# Side-chain swaps in a minibinder against a Massilia DUF4214 protein

The target is a DUF4214 domain-containing protein from Massilia, and this sequence may cover just one domain of it.

Target: MERIAFADQAVALDIDGVAAQAYRIYRAAFDRTPDLAGLGYWIDRLDHDASLRDIAAGFAGSKEFADLYGSAPGNADIVLRLYHNILHREPDAGGYAYWVGILDNKQATLPYVLAFFSDSPENQDGVAALIGNGIVYTPYGG

Starting 79-residue minibinder: MSLYELMIEIAKYLIKKFPEPITKFGLEQMIENFEEAEEDERDEIAEQYIEFLKDMFPEEEFEEALKKGEEAVKKKKAQ

The target site is mostly helical. It combines aromatics (Tyr83, Tyr98, Trp99, Phe116, Phe117) and aliphatics (Leu87, Ile102) with loops carrying Arg89, Asp92 and Gln107. Below, residues numbered 83 and up are the target's, and lower numbers are the binder's.

All structures and effects on binding here are a prediction model's presumably reasonable guesses, not measurements. Each variant is built on the best design so far, the current lead, and compared with it.

## L27F and Q48M

Leu27 sits in the binder's second helix and Gln48 in its third. Neither has known partners, since the starting design cannot be docked reliably. Predicted affinity decreases with these swaps. The variant's placement is uncertain too, so contacts offer no explanation.

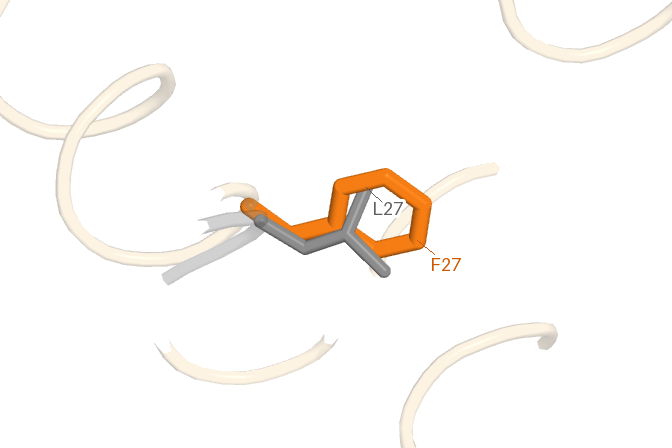
L27F, with the old binder overlaid on the new pose and no target residue near enough to draw; close-ups show old side chains gray, new ones orange and target residues blue. These views use one predicted model apiece and draw its polar contacts as dashes; the text counts only contacts that most of the models share.

## L27V

Leu27, still without defined contacts, becomes valine. Predicted affinity increases, and this variant becomes the current lead. The binder now has a credible pose, with Val27 against the target's Tyr98. A shorter hydrophobic side chain probably lets the helix settle beside that ring.

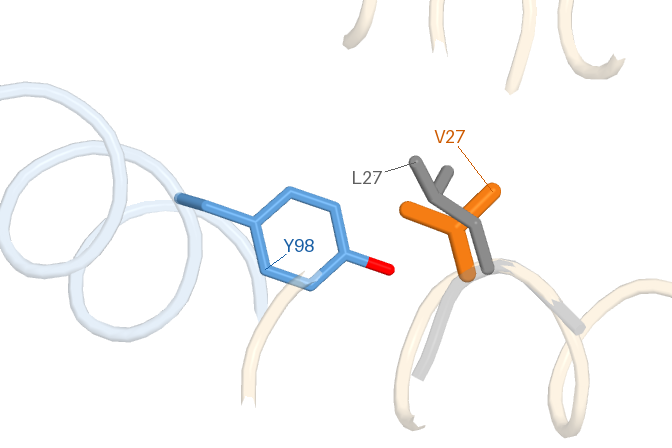
L27V beside the target's Tyr98.

## I22R and F52I

Ile22, in the second helix, rests against Tyr83, Leu87 and Phe117. Phe52, in the third, covers Tyr98, Gly101 and Ile102. Predicted affinity decreases sharply, and the pose becomes uncertain. A charge in that hydrophobic pocket is the natural suspect, although the swaps are not separated here.

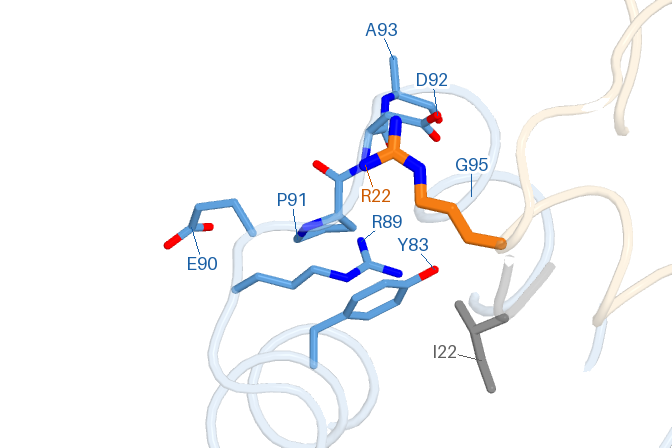
I22R overlaid on the lead's pose, near the target's Tyr83, Arg89 and Asp92.

## F25Y and F52I

Phe25, in the second helix, lies against Phe116, Ser120 and Pro121, while Phe52 touches Tyr98, Gly101 and Ile102. The pair gives a large increase in predicted affinity, and both swaps carry forward into the current lead.

Tyr25 keeps the same partners, and Ile52 adds Asn105. Elsewhere, Ile22 reaches Trp99, Tyr49 reaches Ile102 and Gln48 hydrogen-bonds to Gln107, while Met56 leaves Ala97. The binder seems to seat more closely, though neither swap can take the credit alone. Ile52 is evidently acceptable here, which strengthens the suspicion against Arg22.

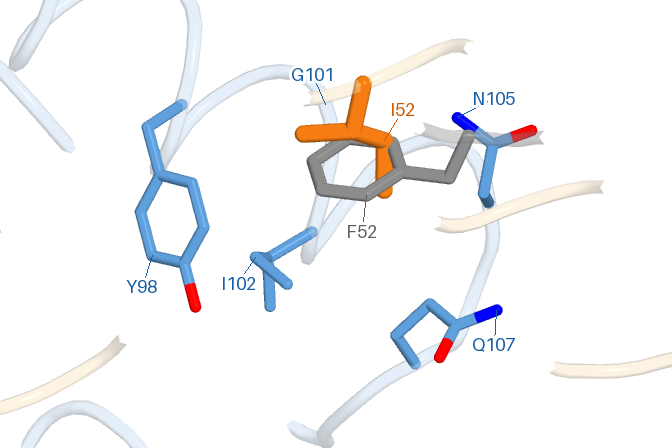
F52I among the target's Tyr98, Gly101, Ile102, Asn105 and Gln107.

## E20D and Y49N

Glu20, in a binder loop, forms a salt bridge with Arg89 and hydrogen-bonds to Tyr83 and the Asp92 backbone, despite Asp92's like charge. Tyr49, in the third helix, hydrogen-bonds to Tyr98 and leans on it and Ile102. Predicted affinity decreases steeply. No reliable pose remains, perhaps because both replacements fall short of their partners.

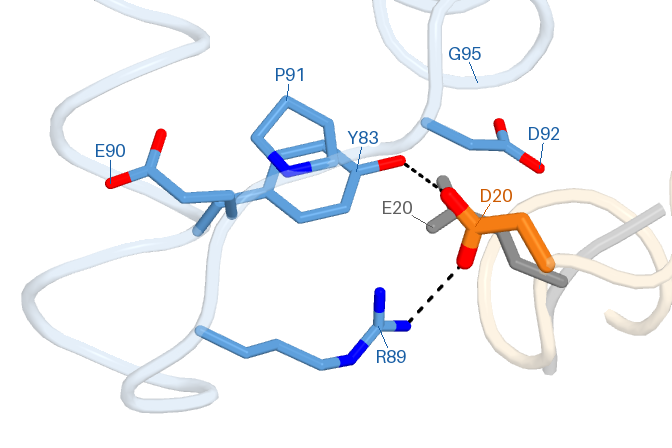
E20D near the target's Tyr83, Arg89 and Asp92.

## G26H and V27F

In the second helix, Gly26 only grazes Tyr98, Trp99 and Phe116, and Val27 touches Tyr98. Enlarging both brings a large decrease in predicted affinity.

His26 hydrogen-bonds to Tyr98 and Tyr112 and also contacts Trp99 and Phe116, while Phe27 stays against Tyr98. However, Ile22 loses Trp99, Ile52 loses Asn105, and Tyr49 loses its hydrogen bond. The added bulk may prop the interface open, so new local contacts need not mean a better fit.

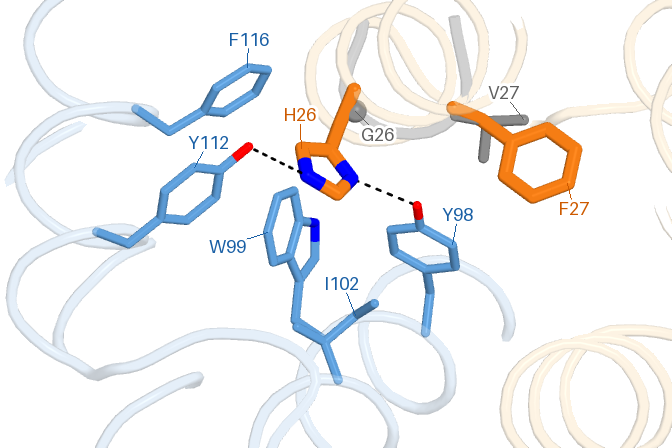
G26H and V27F with the target's Tyr98, Trp99, Tyr112 and Phe116.

## I22A and G26Q

Ile22 nestles among Tyr83, Leu87, Trp99, Phe116 and Phe117, with Gly26 skimming the aromatics nearby. Here predicted affinity decreases greatly, and docking is unreliable. Alanine could leave a cavity, and glutamine could crowd the space beside it.

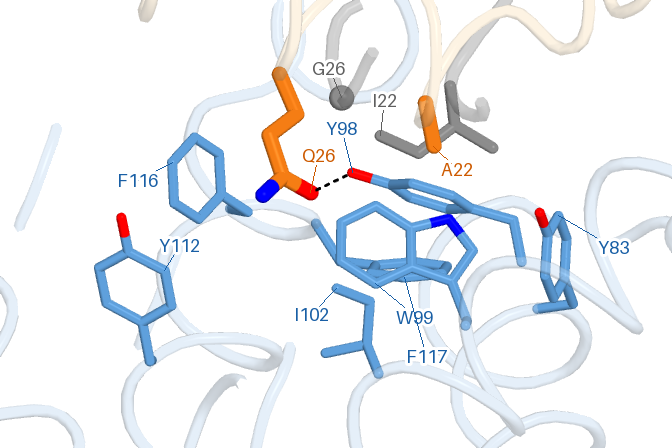
I22A and G26Q near the target's Tyr83, Tyr98, Trp99, Phe116 and Phe117.

## I22V and I52Y

These swaps alter Ile22 in its hydrophobic pocket and Ile52, which touches Tyr98, Gly101, Ile102 and Asn105. The result is a large decrease in predicted affinity, with no trustworthy placement. Valine may underfill the pocket, or tyrosine may be too large for the surface at Gly101.

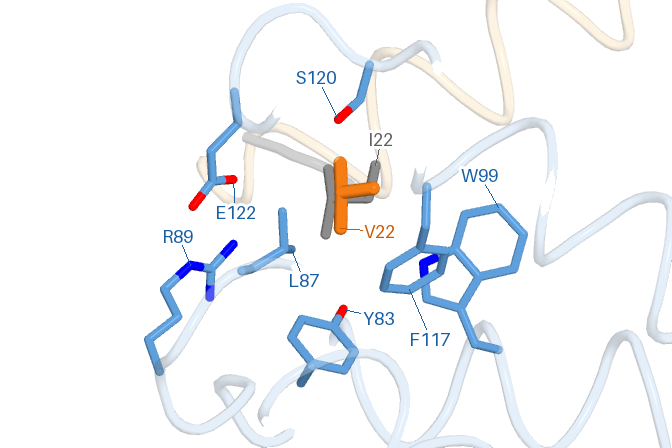
I22V near the target's Tyr83, Leu87, Trp99 and Phe117.

## E20M and I52L

Glu20 links Tyr83, Arg89 and Asp92, while Ile52 lies along the target helix bearing Ile102. Predicted affinity decreases heavily, and the model cannot settle on a pose. Methionine has no carboxylate for the salt bridge, a likely cost. Leucine's different branching may also matter.

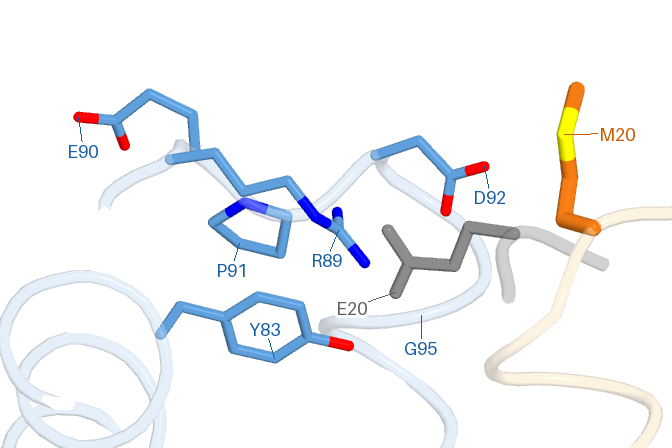
E20M overlaid on the lead's pose, near the target's Tyr83, Arg89 and Asp92.

## P21N and Y25R

Pro21, at the start of the second helix, brushes Arg89 and Glu122. Tyr25 covers Phe116, Ser120 and Pro121. A steep decrease in predicted affinity follows, leaving the pose in doubt. The variant gives up both a rigid helix start and an aromatic ring, and either loss could be responsible.

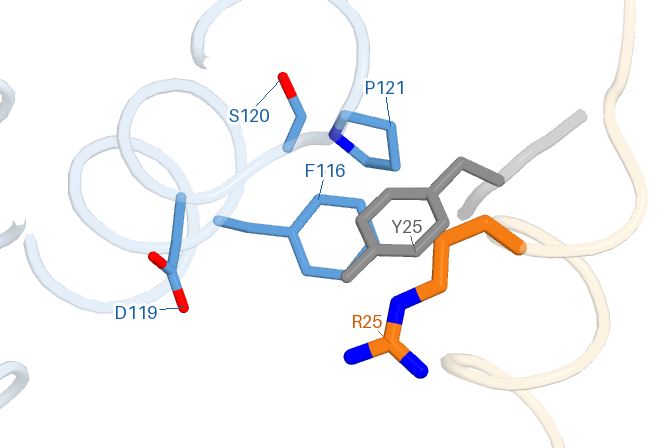
Y25R overlaid on the lead's pose, near the target's Phe116, Asp119, Ser120 and Pro121.

## E20D

This swap alone shortens Glu20, the partner of Tyr83, Arg89 and Asp92, by one methylene. Predicted affinity decreases sharply.

Asp20 keeps the salt bridge and the Tyr83 hydrogen bond, and still sits near Asp92's negative charge, but it loses the bond to Asp92's backbone. Charge alone is therefore not enough, and glutamate's reach probably lets it satisfy all three partners. This swap could also account for the earlier decrease alongside Y49N.

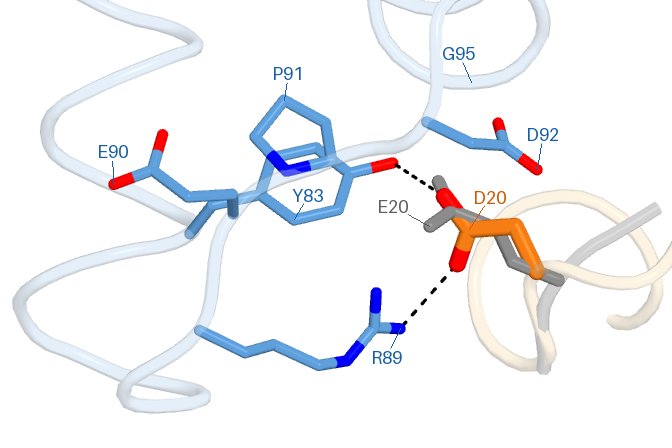
E20D with the target's Tyr83, Arg89 and Asp92.

## P21Y and Y25D

Pro21 lightly contacts Arg89 and Glu122, and Tyr25 rests on the Phe116 patch. Predicted affinity decreases by a wide margin, and the binder's position is unresolved. Aspartate would cover little of that patch and bring negative charge near Asp119, though replacing the proline may contribute.

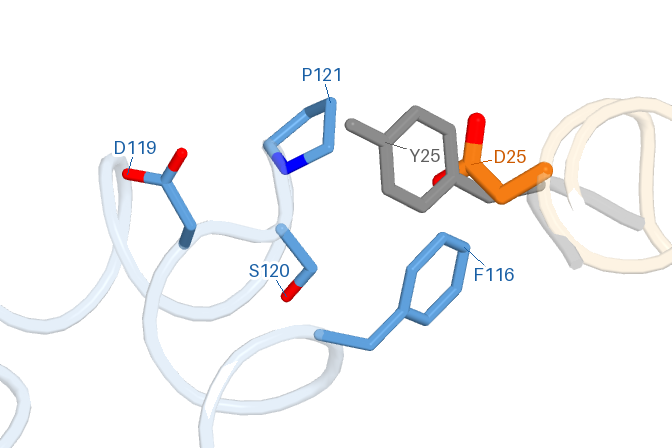
Y25D overlaid on the lead's pose, near the target's Phe116, Asp119, Ser120 and Pro121.

## Y49F and I52M

Tyr49 contacts Tyr98 and Ile102 and hydrogen-bonds to the former. Ile52 shares those partners and adds Gly101 and Asn105. This variant shows a large decrease in predicted affinity.

Phe49, lacking the hydroxyl, now touches Gln107 instead, and Met52 keeps its other partners but misses Asn105. The hydroxyl may hold the ring in place, although methionine's flexibility could also loosen this helix's fit.

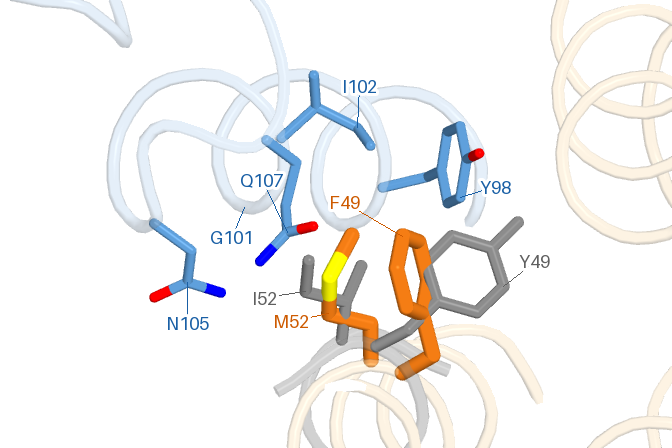
Y49F and I52M with the target's Tyr98, Gly101, Ile102, Asn105 and Gln107.

## E20S and I52V

Both positions shrink: Glu20, which bridges to Arg89, and Ile52, which lies against Gly101 and Ile102. Predicted affinity decreases strongly, without a dependable pose. Serine lacks glutamate's charge and length, and valine offers less hydrophobic surface, so either could explain it.

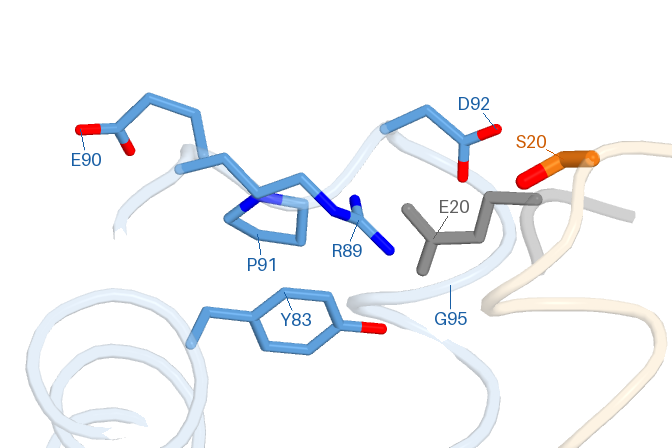
E20S overlaid on the lead's pose, near the target's Tyr83, Arg89 and Asp92.

## V27F

Val27, which touches Tyr98, becomes phenylalanine with no accompanying swap. The decrease in predicted affinity is large.

Phe27 still meets Tyr98, but Tyr49 loses both its contact and its hydrogen bond with that ring and touches Gln107. New contacts of Phe18 with Gly94 and Met56 with Ala97 do not compensate. The bigger side chain seems to displace Tyr49, so His26 need not be to blame for the earlier paired result.

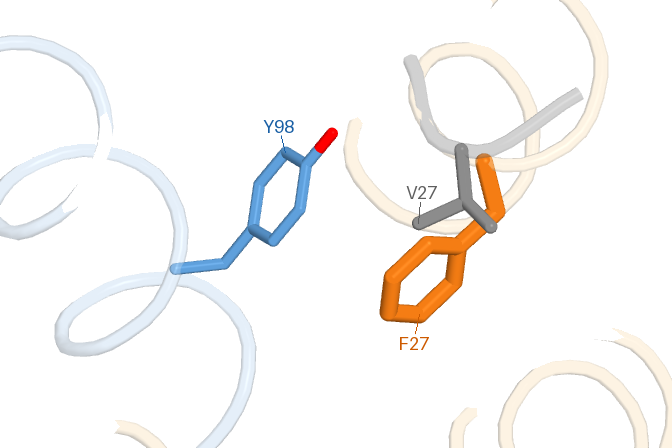
V27F beside the target's Tyr98.

## F18R and E20N

Phe18, in the binder loop, just brushes Asp92, while Glu20 engages Tyr83, Arg89 and the Asp92 backbone. Predicted affinity decreases greatly, and no clear pose emerges. Asparagine is as short as aspartate and also uncharged, which may be enough to explain it. Arg18's share is unknown.

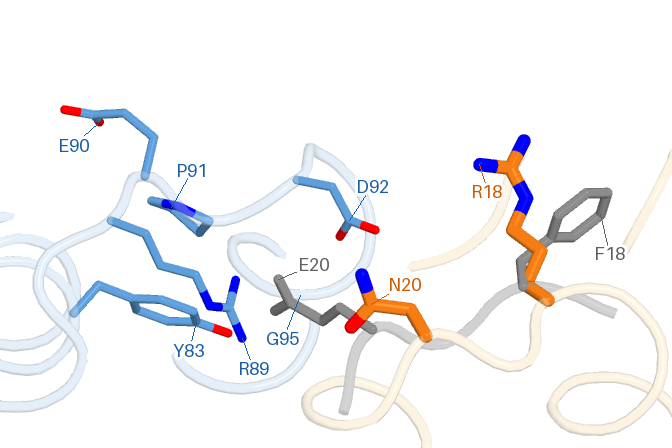
F18R and E20N overlaid on the lead's pose, near the target's Tyr83, Arg89 and Asp92.

## I52Q

Ile52 rests against Tyr98, Gly101, Ile102 and Asn105. With glutamine there, predicted affinity decreases steeply and the docking turns uncertain. This single swap suggests that the largely nonpolar patch is a poor home for a flexible amide, which would have to shed water to sit there.

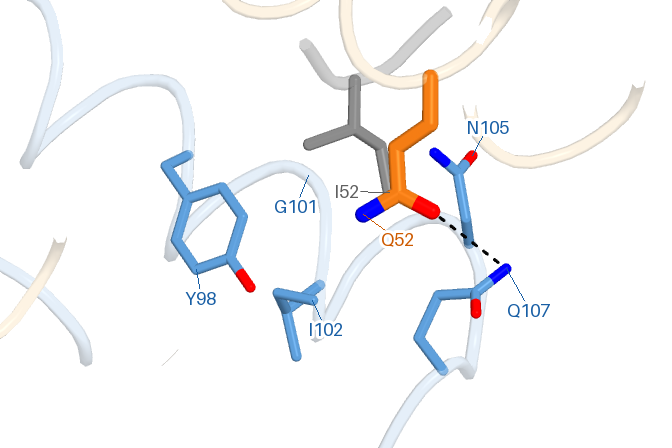
I52Q among the target's Tyr98, Gly101, Ile102, Asn105 and Gln107.

## P21R and Y25F

Pro21 skims Arg89 and Glu122, and Tyr25 lies against Phe116, Ser120 and Pro121. The outcome is a large decrease in predicted affinity and an ill-defined pose. An earlier lead docks with Phe25, so suspicion leans toward Arg21, which removes proline's rigidity and could repel Arg89. The missing hydroxyl may still count.

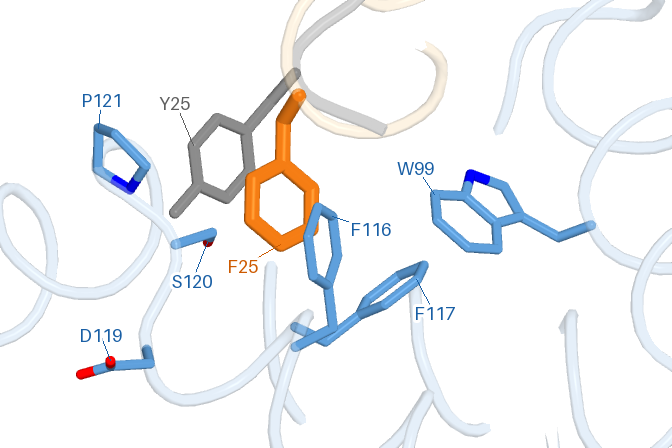
Y25F overlaid on the lead's pose, near the target's Phe116, Ser120 and Pro121.

## I22M and V27G

Ile22 fills the pocket around Leu87 and Phe117, and Val27 touches Tyr98. Predicted affinity decreases sharply, and the binder cannot be placed with confidence. Unbranched methionine may fit the pocket poorly, while glycine removes the side chain facing Tyr98 and tends to weaken helices.

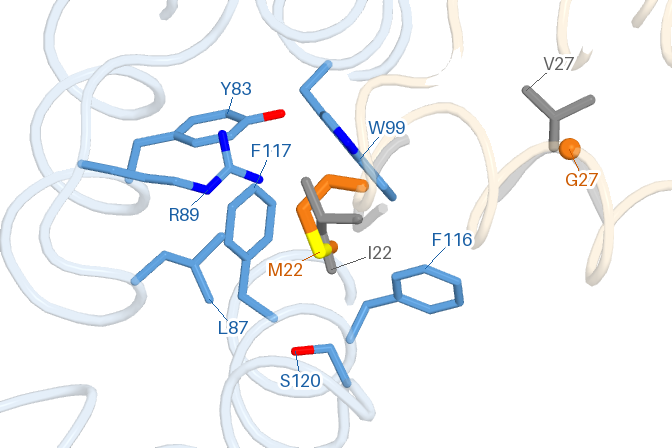
I22M and V27G overlaid on the lead's pose, near the target's Tyr83, Leu87, Trp99 and Phe117.

## The design carrying L27V, F25Y and F52I

The best design overall combines these swaps. Its predicted affinity is far above the start's, and its interface is modelled with confidence.

Final sequence: MSLYELMIEIAKYLIKKFPEPITKYGVEQMIENFEEAEEDERDEIAEQYIEILKDMFPEEEFEEALKKGEEAVKKKKAQ

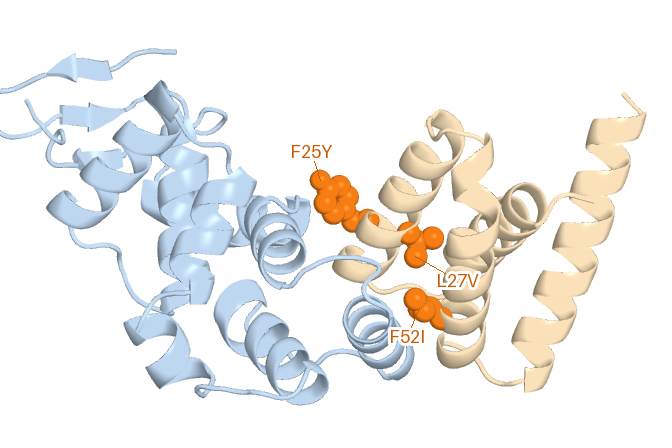
The final complex, with the target pale blue, the binder pale orange and side chains that differ from the start as orange spheres.

## What this target wants from a binder

The predictions favor a close hydrophobic fit with precisely placed polar groups. At binder position 20, that means glutamate, long enough to reach Tyr83, Arg89 and the Asp92 backbone together. Position 27 favors compact valine over leucine or phenylalanine beside Tyr98. Position 52 favors a nonpolar side chain against Gly101 and Ile102, with isoleucine in the best design. Each of these preferences has support from a single swap.

Paired swaps point less firmly to isoleucine at 22 for the hydrophobic pocket, tyrosine at 25 over Phe116 and Pro121, and tyrosine at 49 to hydrogen-bond with Tyr98. They also suggest keeping Pro21 and Gly26.

Other modelled contacts are not tested individually. Thr23 hydrogen-bonds to Tyr83 and Trp99, Gln48 and the Ile45 backbone hydrogen-bond to Gln107, Gln29 touches Phe116, and Met56 rests on Gly94 and Tyr98.

The predictions argue against shortening or neutralizing Glu20, putting polar or charged groups on the hydrophobic patches, and crowding Tyr98 with bulk that disturbs neighboring contacts.